# Mutations in a minibinder against an Aha1-like domain

The target was the Activator of Hsp90 ATPase homologue 1/2-like C-terminal domain-containing protein from Acidobacteriota.

Target sequence: MTIETRRQTLEEPFGVTPERMFEVLTTPSAVRSWWGATSVVIDARKGGSFVAATSDGESKAEFINSFEILEYEPPSRLILGGGKYYAGANWPIRTDITTEFLIEPQPSGCYLQIVIELAPADPLLDDFFDACVAGWQNSFQGIRNHIARNPAK

Starting binder sequence: MEEKRKKFFKYIRKVLKEAKKKGWTNEELKKEIKKNPDVYDVLANYAPYAVILYFYLREQGIKFDILSLFR

This is the structural model for those sequences.
């Protein structure tokens, strides 16, 4: 069996400290804001949980992203894995996709790198992996919007 | 955001049903999604909505290149 890895790296600079960025990524109220989620529960530690739910409140549709925190190294590194994706009545997609957040200090702030990886690669998950990549790429703007609304840090 | 989120769910459900019913091409579907700026804004600025779109597409049996929305 050939072991292949599918990996996508996304990176953008931000004008906040690494400590502020890590707080934005791990504080439930901040995550609710930049994720565009209805509710968020985080047990912020290695082996903890990172759970976000999205609902319109009318149709009772619930979309839940549930992750295990595989690595928790403030202010520089967070890895989410063990993802379970619930979509209404459908049984969740469970994947070995990991999402790594790396925060590198810079003179005027930080670089945030998001590394989405599936090892081994699975062609049956290519469309889902693409959707995850799109979501994380788009999250940079949500993060910028949150920071702009909360400039105290 | 709550209003834009409500619009997203309502519009996407409607558009995907119509796309399935009428057999729209991927380009036609992409144009219809982009026509609603509030819906597109939700997709383009927040993490979960591309994955939510994936689940709705899967539910309707529509093959669609989600990354193409953002190119």
């Amino acid at each position: 069996m050939t072991i292949e890895t599918r990996r996508q790296t996304l990176e953008e600079p931000f004008g906040v400290t690494p400590e502020r960025m890590f707080e934005v990524l791990t504080t439930p109220s901040a995550v609710r804001s930049w994720w565009g989620a209805t509710s968020v529960v985080i047990d912020a530690r290695k082996g903890g949980s990172f759970v976000a739910a999205t609902s319109d409140g009318e149709s009772k549709a619930e979309f839940i992203n549930s992750f295990e925190i595989l690595e928790y190294e403030p202010p520089s590194r967070l890895i989410l894995g063990g993802g379970k994706y619930y979509a209404g009545a459908n049984w969740p997609i469970r994947t070995d996709i990991t999402t790594e957040f790396l925060i590198e200090p810079q003179p005027s702030g930080c670089y945030l790198q998001i590394v989405i990886e599936l090892a081994p690669a699975d062609p049956l998950l290519d469309d889902f992996f693409d959707a995850c990549v799109a979501g994380w790429q788009n999250s940079f703007q949500g993060i910028r919007n949150h920071i702009a609304r909360n400039p105290a840090k | 955001m709550e209003e834009k989120r409500k619009k997203f769910f309502k519009y996407i459900r409607k558009v995907l049903k119509e796309a399935k019913k009428k057999g729209w091409t991927n380009e036609e579907l992409k144009k219809e999604i982009k026509k609603n700026p509030d819906v597109y804004d939700v997709l383009a600025n927040y993490a979960p909505y591309a994955v939510i779109l994936y689940f709705y597409l899967r539910e309707q049996g529509i093959k669609f290149d989600i990354l193409s929305l953002f190119r």

All structures and binding outcomes described here were computed, not measured.

## Binder helices 1 and 4

The first mutant carried A50L, in binder helix 4, where the alanine rested against target A134. The predicted effect was strongly negative. Leucine still touched A134, but binder Y54 lost target A131 and binder L67 lost A134. The larger side chain probably held the binder away from this target helix.

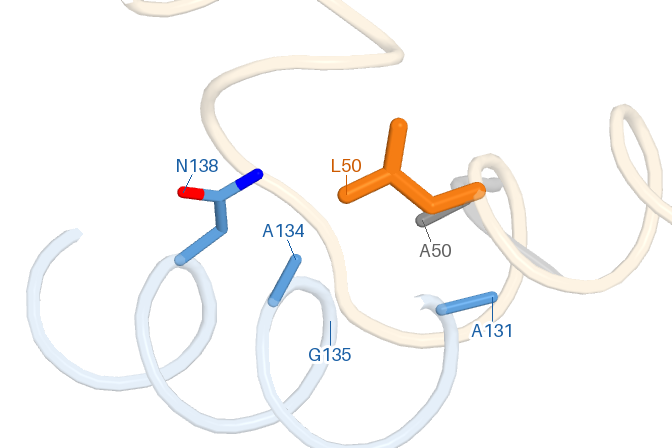
A50L beside target A131, A134, G135 and N138, with the old side chain in gray, the new one in orange and target residues in blue. The close-ups each come from a single predicted structure, whose polar contacts are dashed; the discussion ignores those that don't recur across predictions.

K6F replaced a lysine in helix 1 that only grazed target D56 and E58. The mutation was predicted to impair binding. The phenylalanine did lie against D56, but an aromatic ring is a poor partner for a carboxylate, and removing a positive charge near these acidic residues may have been costly.

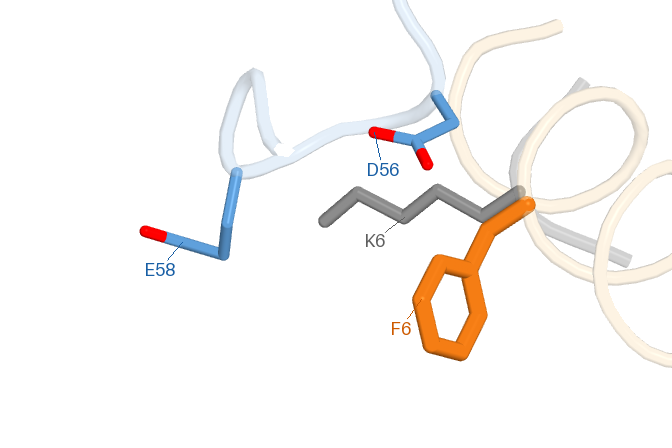
K6F with target D56 and E58.

I52R put arginine into helix 4 in place of an isoleucine that sat against target T54 and F63. The result was a large predicted loss. The mutant had no reliable modelled pose, so there were no new contacts to interpret. A long, charged side chain may have been hard to accommodate on this largely nonpolar patch, at least in the starting design.

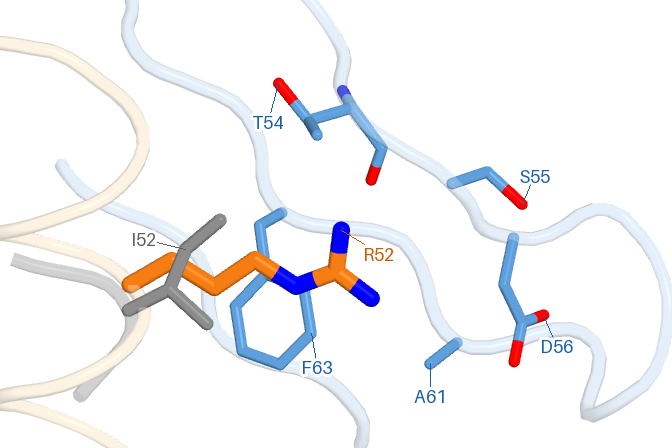
I52R overlaid on the earlier design's pose, with target T54, S55, D56, A61 and F63.

F55K changed a helix 4 phenylalanine that nestled among target F63, Y85, A87, I93 and F128. It was predicted to be highly deleterious. Lysine kept only the contact with A87, while binder I52 lost target T54 and binder R58 lost target I93. A flexible, charged chain presumably could not fill this hydrophobic pocket as the ring had.

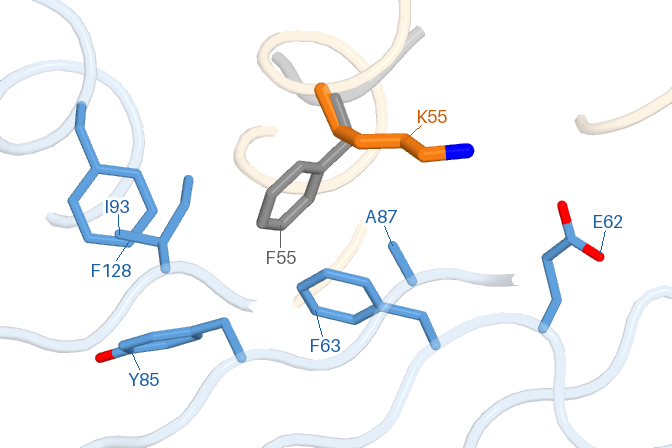
F55K among target E62, F63, Y85, A87, I93 and F128.

A50S added a hydroxyl to the alanine facing target A134. This was predicted to be beneficial, and the mutant became the best design so far. Serine touched both A131 and A134 of the target, with no new hydrogen bond evident. Taken with the leucine result, this suggested a tight space with room for one more small group but not for a bulky side chain.

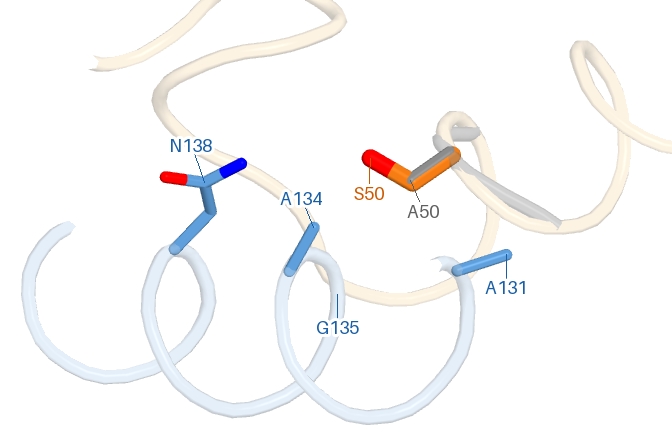
A50S beside target A131, A134, G135 and N138.

## The end of helix 3 and the face of helix 4

On the design carrying S50, A44K lengthened a helix 3 residue that made only glancing contact with target N138 and Q141. The mutation was predicted to be neutral and was not kept. Lysine engaged those residues no more than alanine had, as might be expected of a flexible side chain at the rim of the interface.

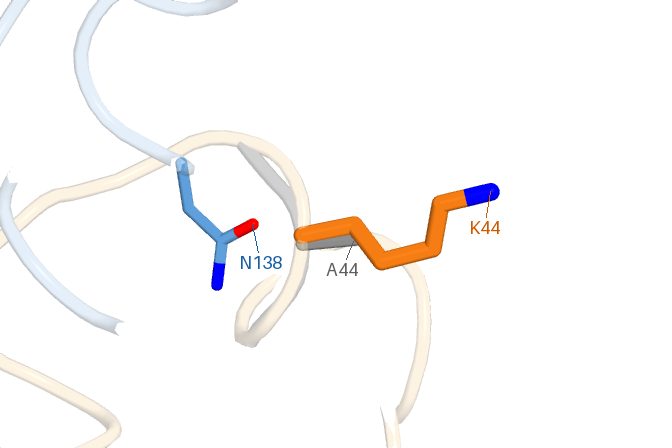
A44K near target N138.

I52R was then made with S50 present, again replacing the isoleucine that lay on target T54 and F63. Here it was predicted to be tolerated, with no advantage, so isoleucine stayed. The arginine formed a salt bridge with target E62, hydrogen-bonded to its backbone and leaned on F63 and A87. Among other shifts, binder R13 lost its salt bridge to target D56, so gains and losses may have cancelled. The contacts did not explain why the two backgrounds responded so differently, and the arginine's fit remained doubtful.

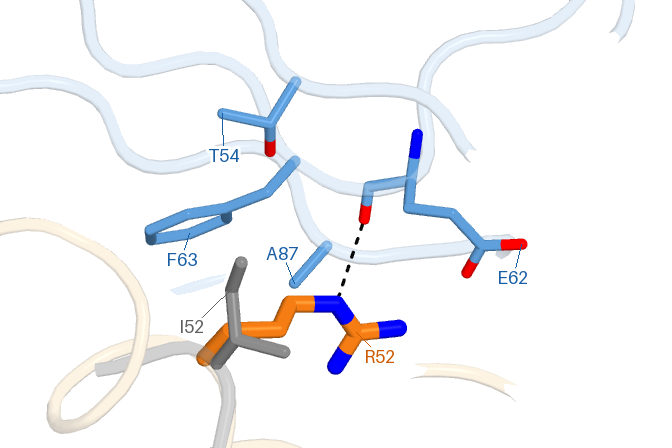
I52R with target T54, E62, F63 and A87.

Y54V shortened a helix 4 tyrosine that spread over target I93, D127, F128 and A131. No appreciable change in binding was predicted, and the tyrosine was retained. Valine lost I93 but kept the rest, while binder V51 picked up target F63 and a few other contacts came and went. The part of the side chain nearest the backbone seemed to do most of the work.

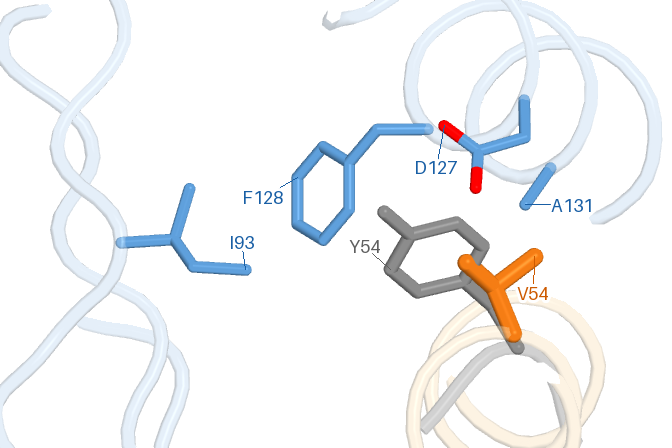
Y54V with target I93, D127, F128 and A131.

N45T altered a helix 3 asparagine that touched target Q141 and shared a backbone hydrogen bond with target G142. It brought a predicted gain, making the double mutant the best design so far. Threonine kept the same contacts, so they did not account for the improvement. Farther off, binder M1 settled on target G36 and binder R5 hydrogen-bonded to the backbone of target A37, while binder Y54 left target I93. The branched side chain may have subtly changed how the binder was seated.

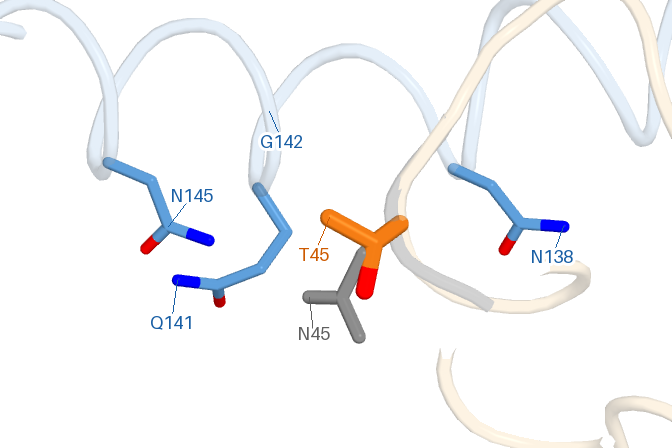
N45T with target N138, Q141, G142 and N145.

With S50 and T45 in place, A44K again replaced the alanine that skimmed target N138 and Q141. The predicted effect was negligible, and the mutation was set aside. The lysine remained just as peripheral, apparently finding no partner for its charge.

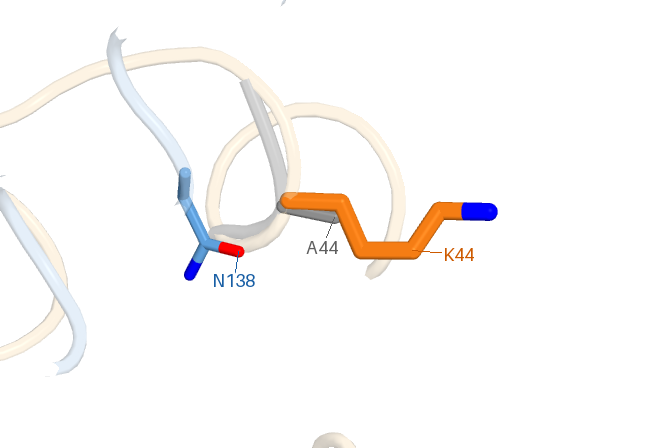
A44K beside target N138 in the design carrying T45.

## The edges near target F63 and N138

Y56L exchanged a helix 4 tyrosine, which lay against target F63, for leucine. It was predicted to be tolerated but was not carried forward. Leucine hardly reached F63, and the contacts of binder F9 with target S55 and of binder Y49 with target G36 also lapsed. Close aromatic packing at position 56 therefore seemed to contribute little.

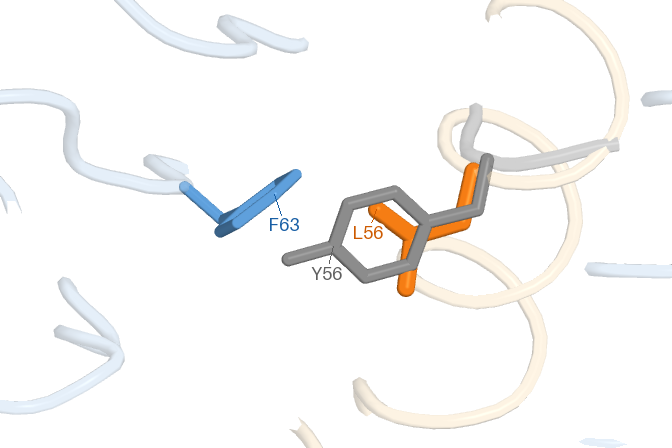
Y56L next to target F63.

Y56F removed just the hydroxyl from the same ring on target F63. Predicted binding was essentially unchanged, and tyrosine stayed. Phenylalanine preserved the F63 contact, although binder R5 lost its hydrogen bond to target A37 and binder Y49 no longer lay on target G36. The hydroxyl appeared dispensable, in keeping with the leucine result.

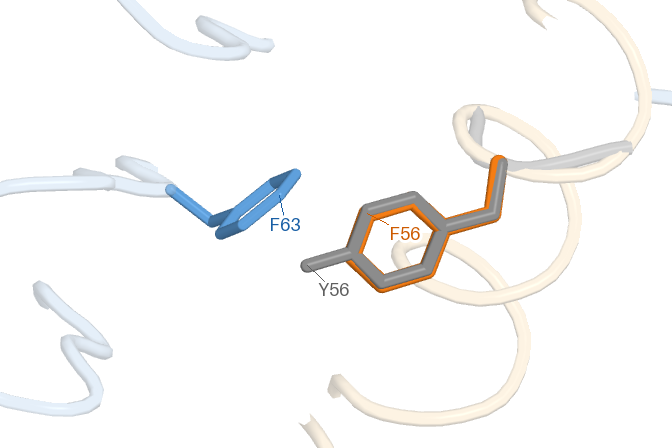
Y56F next to target F63.

A44F placed an aromatic ring where alanine had brushed target N138 and Q141. This was predicted to be severely damaging and was rejected. The ring itself scarcely met the target. Binder S50 traded its packing on target A134 for hydrogen bonds to the backbone of A131 and G135, and binder K63 formed a salt bridge with target D127, while binder Y49 lost its packing on target G36. These changes did not readily explain the loss. A rigid hydrophobic group may have disturbed the binder locally in a way that flexible lysine had not.

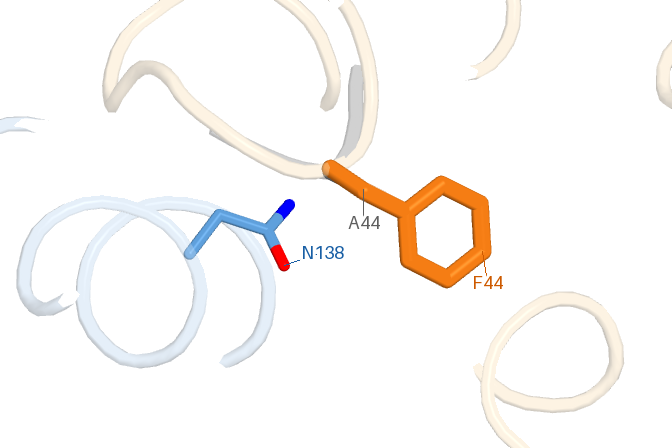
A44F near target N138.

## Around target W35, G36 and N138

A47G removed the methyl group that tucked against target W35 and W136 from the binder loop between helices 3 and 4. The mutation was predicted to be neutral, and alanine was kept. Glycine lay only loosely near target W35, G135 and S139, and several contacts with target G36 and A37 disappeared, while binder K63 paired with target D127. The methyl group was apparently not essential.

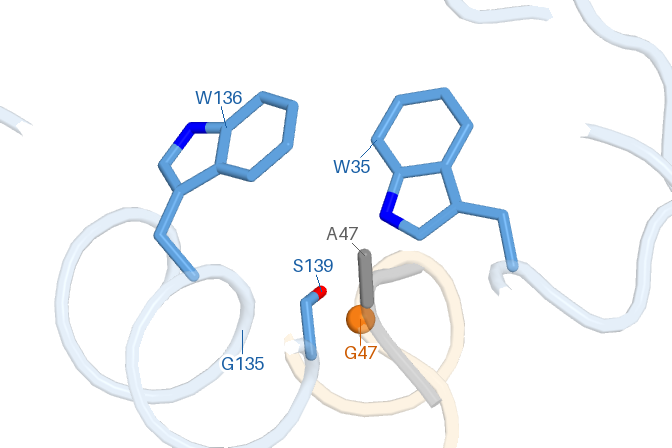
A47G with target W35, G135, W136 and S139.

A47I enlarged that same alanine against target W35 and W136. A large predicted loss followed. Isoleucine touched target W35, G135, W136 and S139 and made a backbone hydrogen bond with W35, but binder M1 and R5 lost their hold on the target's G36–A37 loop. Since glycine had shed some of those contacts without penalty, crowding by the branched side chain was the likelier cause. More contacts at this position did not mean a better fit.

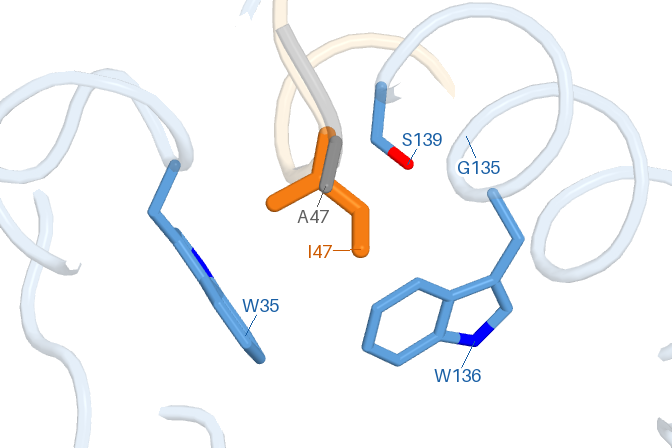
A47I with target W35, G135, W136 and S139.

R5E reversed the charge of a helix 1 arginine that hydrogen-bonded to the backbone of target G36 and A37. The predicted effect was negative. Glutamate found no lasting partner, binder M1 moved from target G36 to D56, and binder Y49 lost both its packing and its hydrogen bond at G36. Arginine can donate hydrogen bonds to backbone carbonyls and glutamate cannot, which probably loosened this side of the interface.

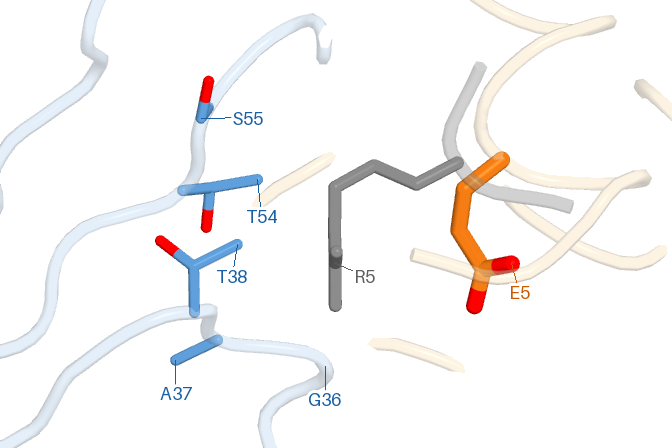
R5E with target G36, A37, T38, T54 and S55.

A44Q introduced an amide at the alanine lying just within reach of target N138 and Q141. It gave neither a predicted gain nor a loss and was not adopted. Glutamine stayed at the margin, and the only new contact was between binder I66 and target A131. Like lysine, a flexible polar residue seemed to be accommodated here without contributing.

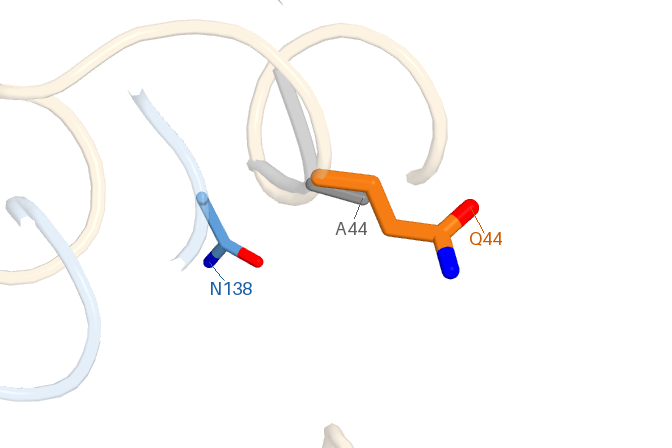
A44Q near target N138.

P48G replaced the loop proline that rested on target W35, just before binder helix 4. It was predicted to improve binding and was kept. Glycine formed a backbone hydrogen bond with W35. Binder A47 gained one with target W34 and came against W34 and S139, giving up W136, while binder T45 let go of target Q141. Proline has no amide hydrogen and restricts the backbone, so glycine probably freed the loop to pair with the target's main chain.

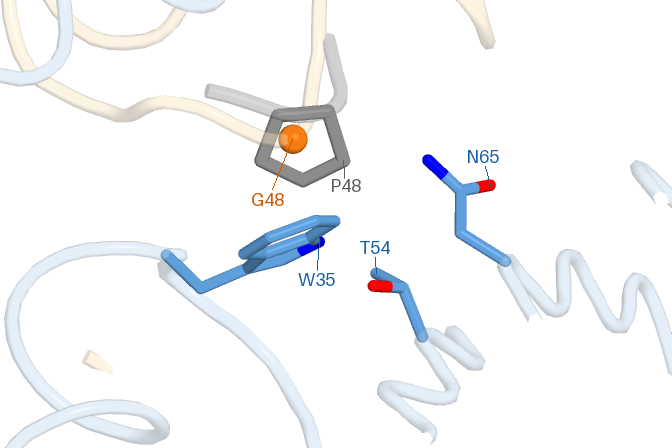
P48G with target W35, T54 and N65.

## The interface as a whole

The best design overall combined A50S, N45T and P48G. It showed a large predicted gain over the starting design, and its interface was modelled with confidence.

Final binder sequence: MEEKRKKFFKYIRKVLKEAKKKGWTNEELKKEIKKNPDVYDVLATYAGYSVILYFYLREQGIKFDILSLFR

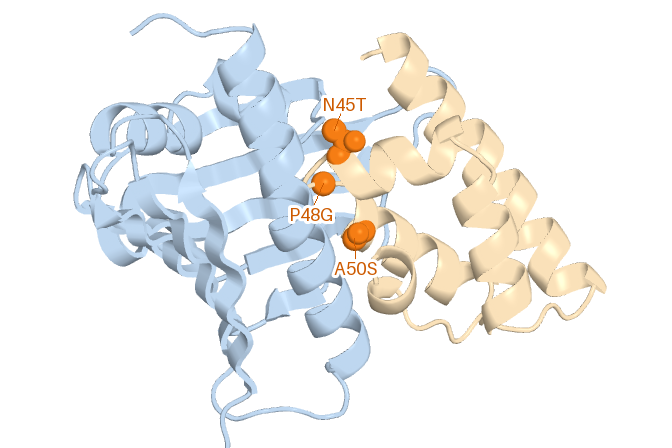
The final complex, with the target in pale blue, the binder in pale orange and the side chains that differ from the start as orange spheres.

The predictions favored a hydrophobic face on binder helix 4, with an aromatic F55 in the pocket around target F63, Y85, A87 and I93. Binder V51 and I52 supported it, and isoleucine was a safer choice than arginine at 52. Binder positions 54 and 56 tolerated smaller nonpolar residues. Position 50 needed to stay small against target A131 and A134, with serine preferred.

Beside target W34 and W35, the predictions favored a compact binder loop with its backbone available for hydrogen bonding: alanine or glycine at 47 and glycine at 48, with threonine just upstream at 45. In helix 1, they favored R5 reaching the backbone of target G36 and A37, and K6 near the acidic D56 and E58. Binder F9, Y49, L67 and F70 also lined the interface but were never mutated, so their preferences remained unknown.

The changes to avoid, by these predictions, were bulk at binder positions 47 and 50, phenylalanine at the rim positions 6 and 44, a negative charge at 5 and a lysine in the hydrophobic pocket filled by F55.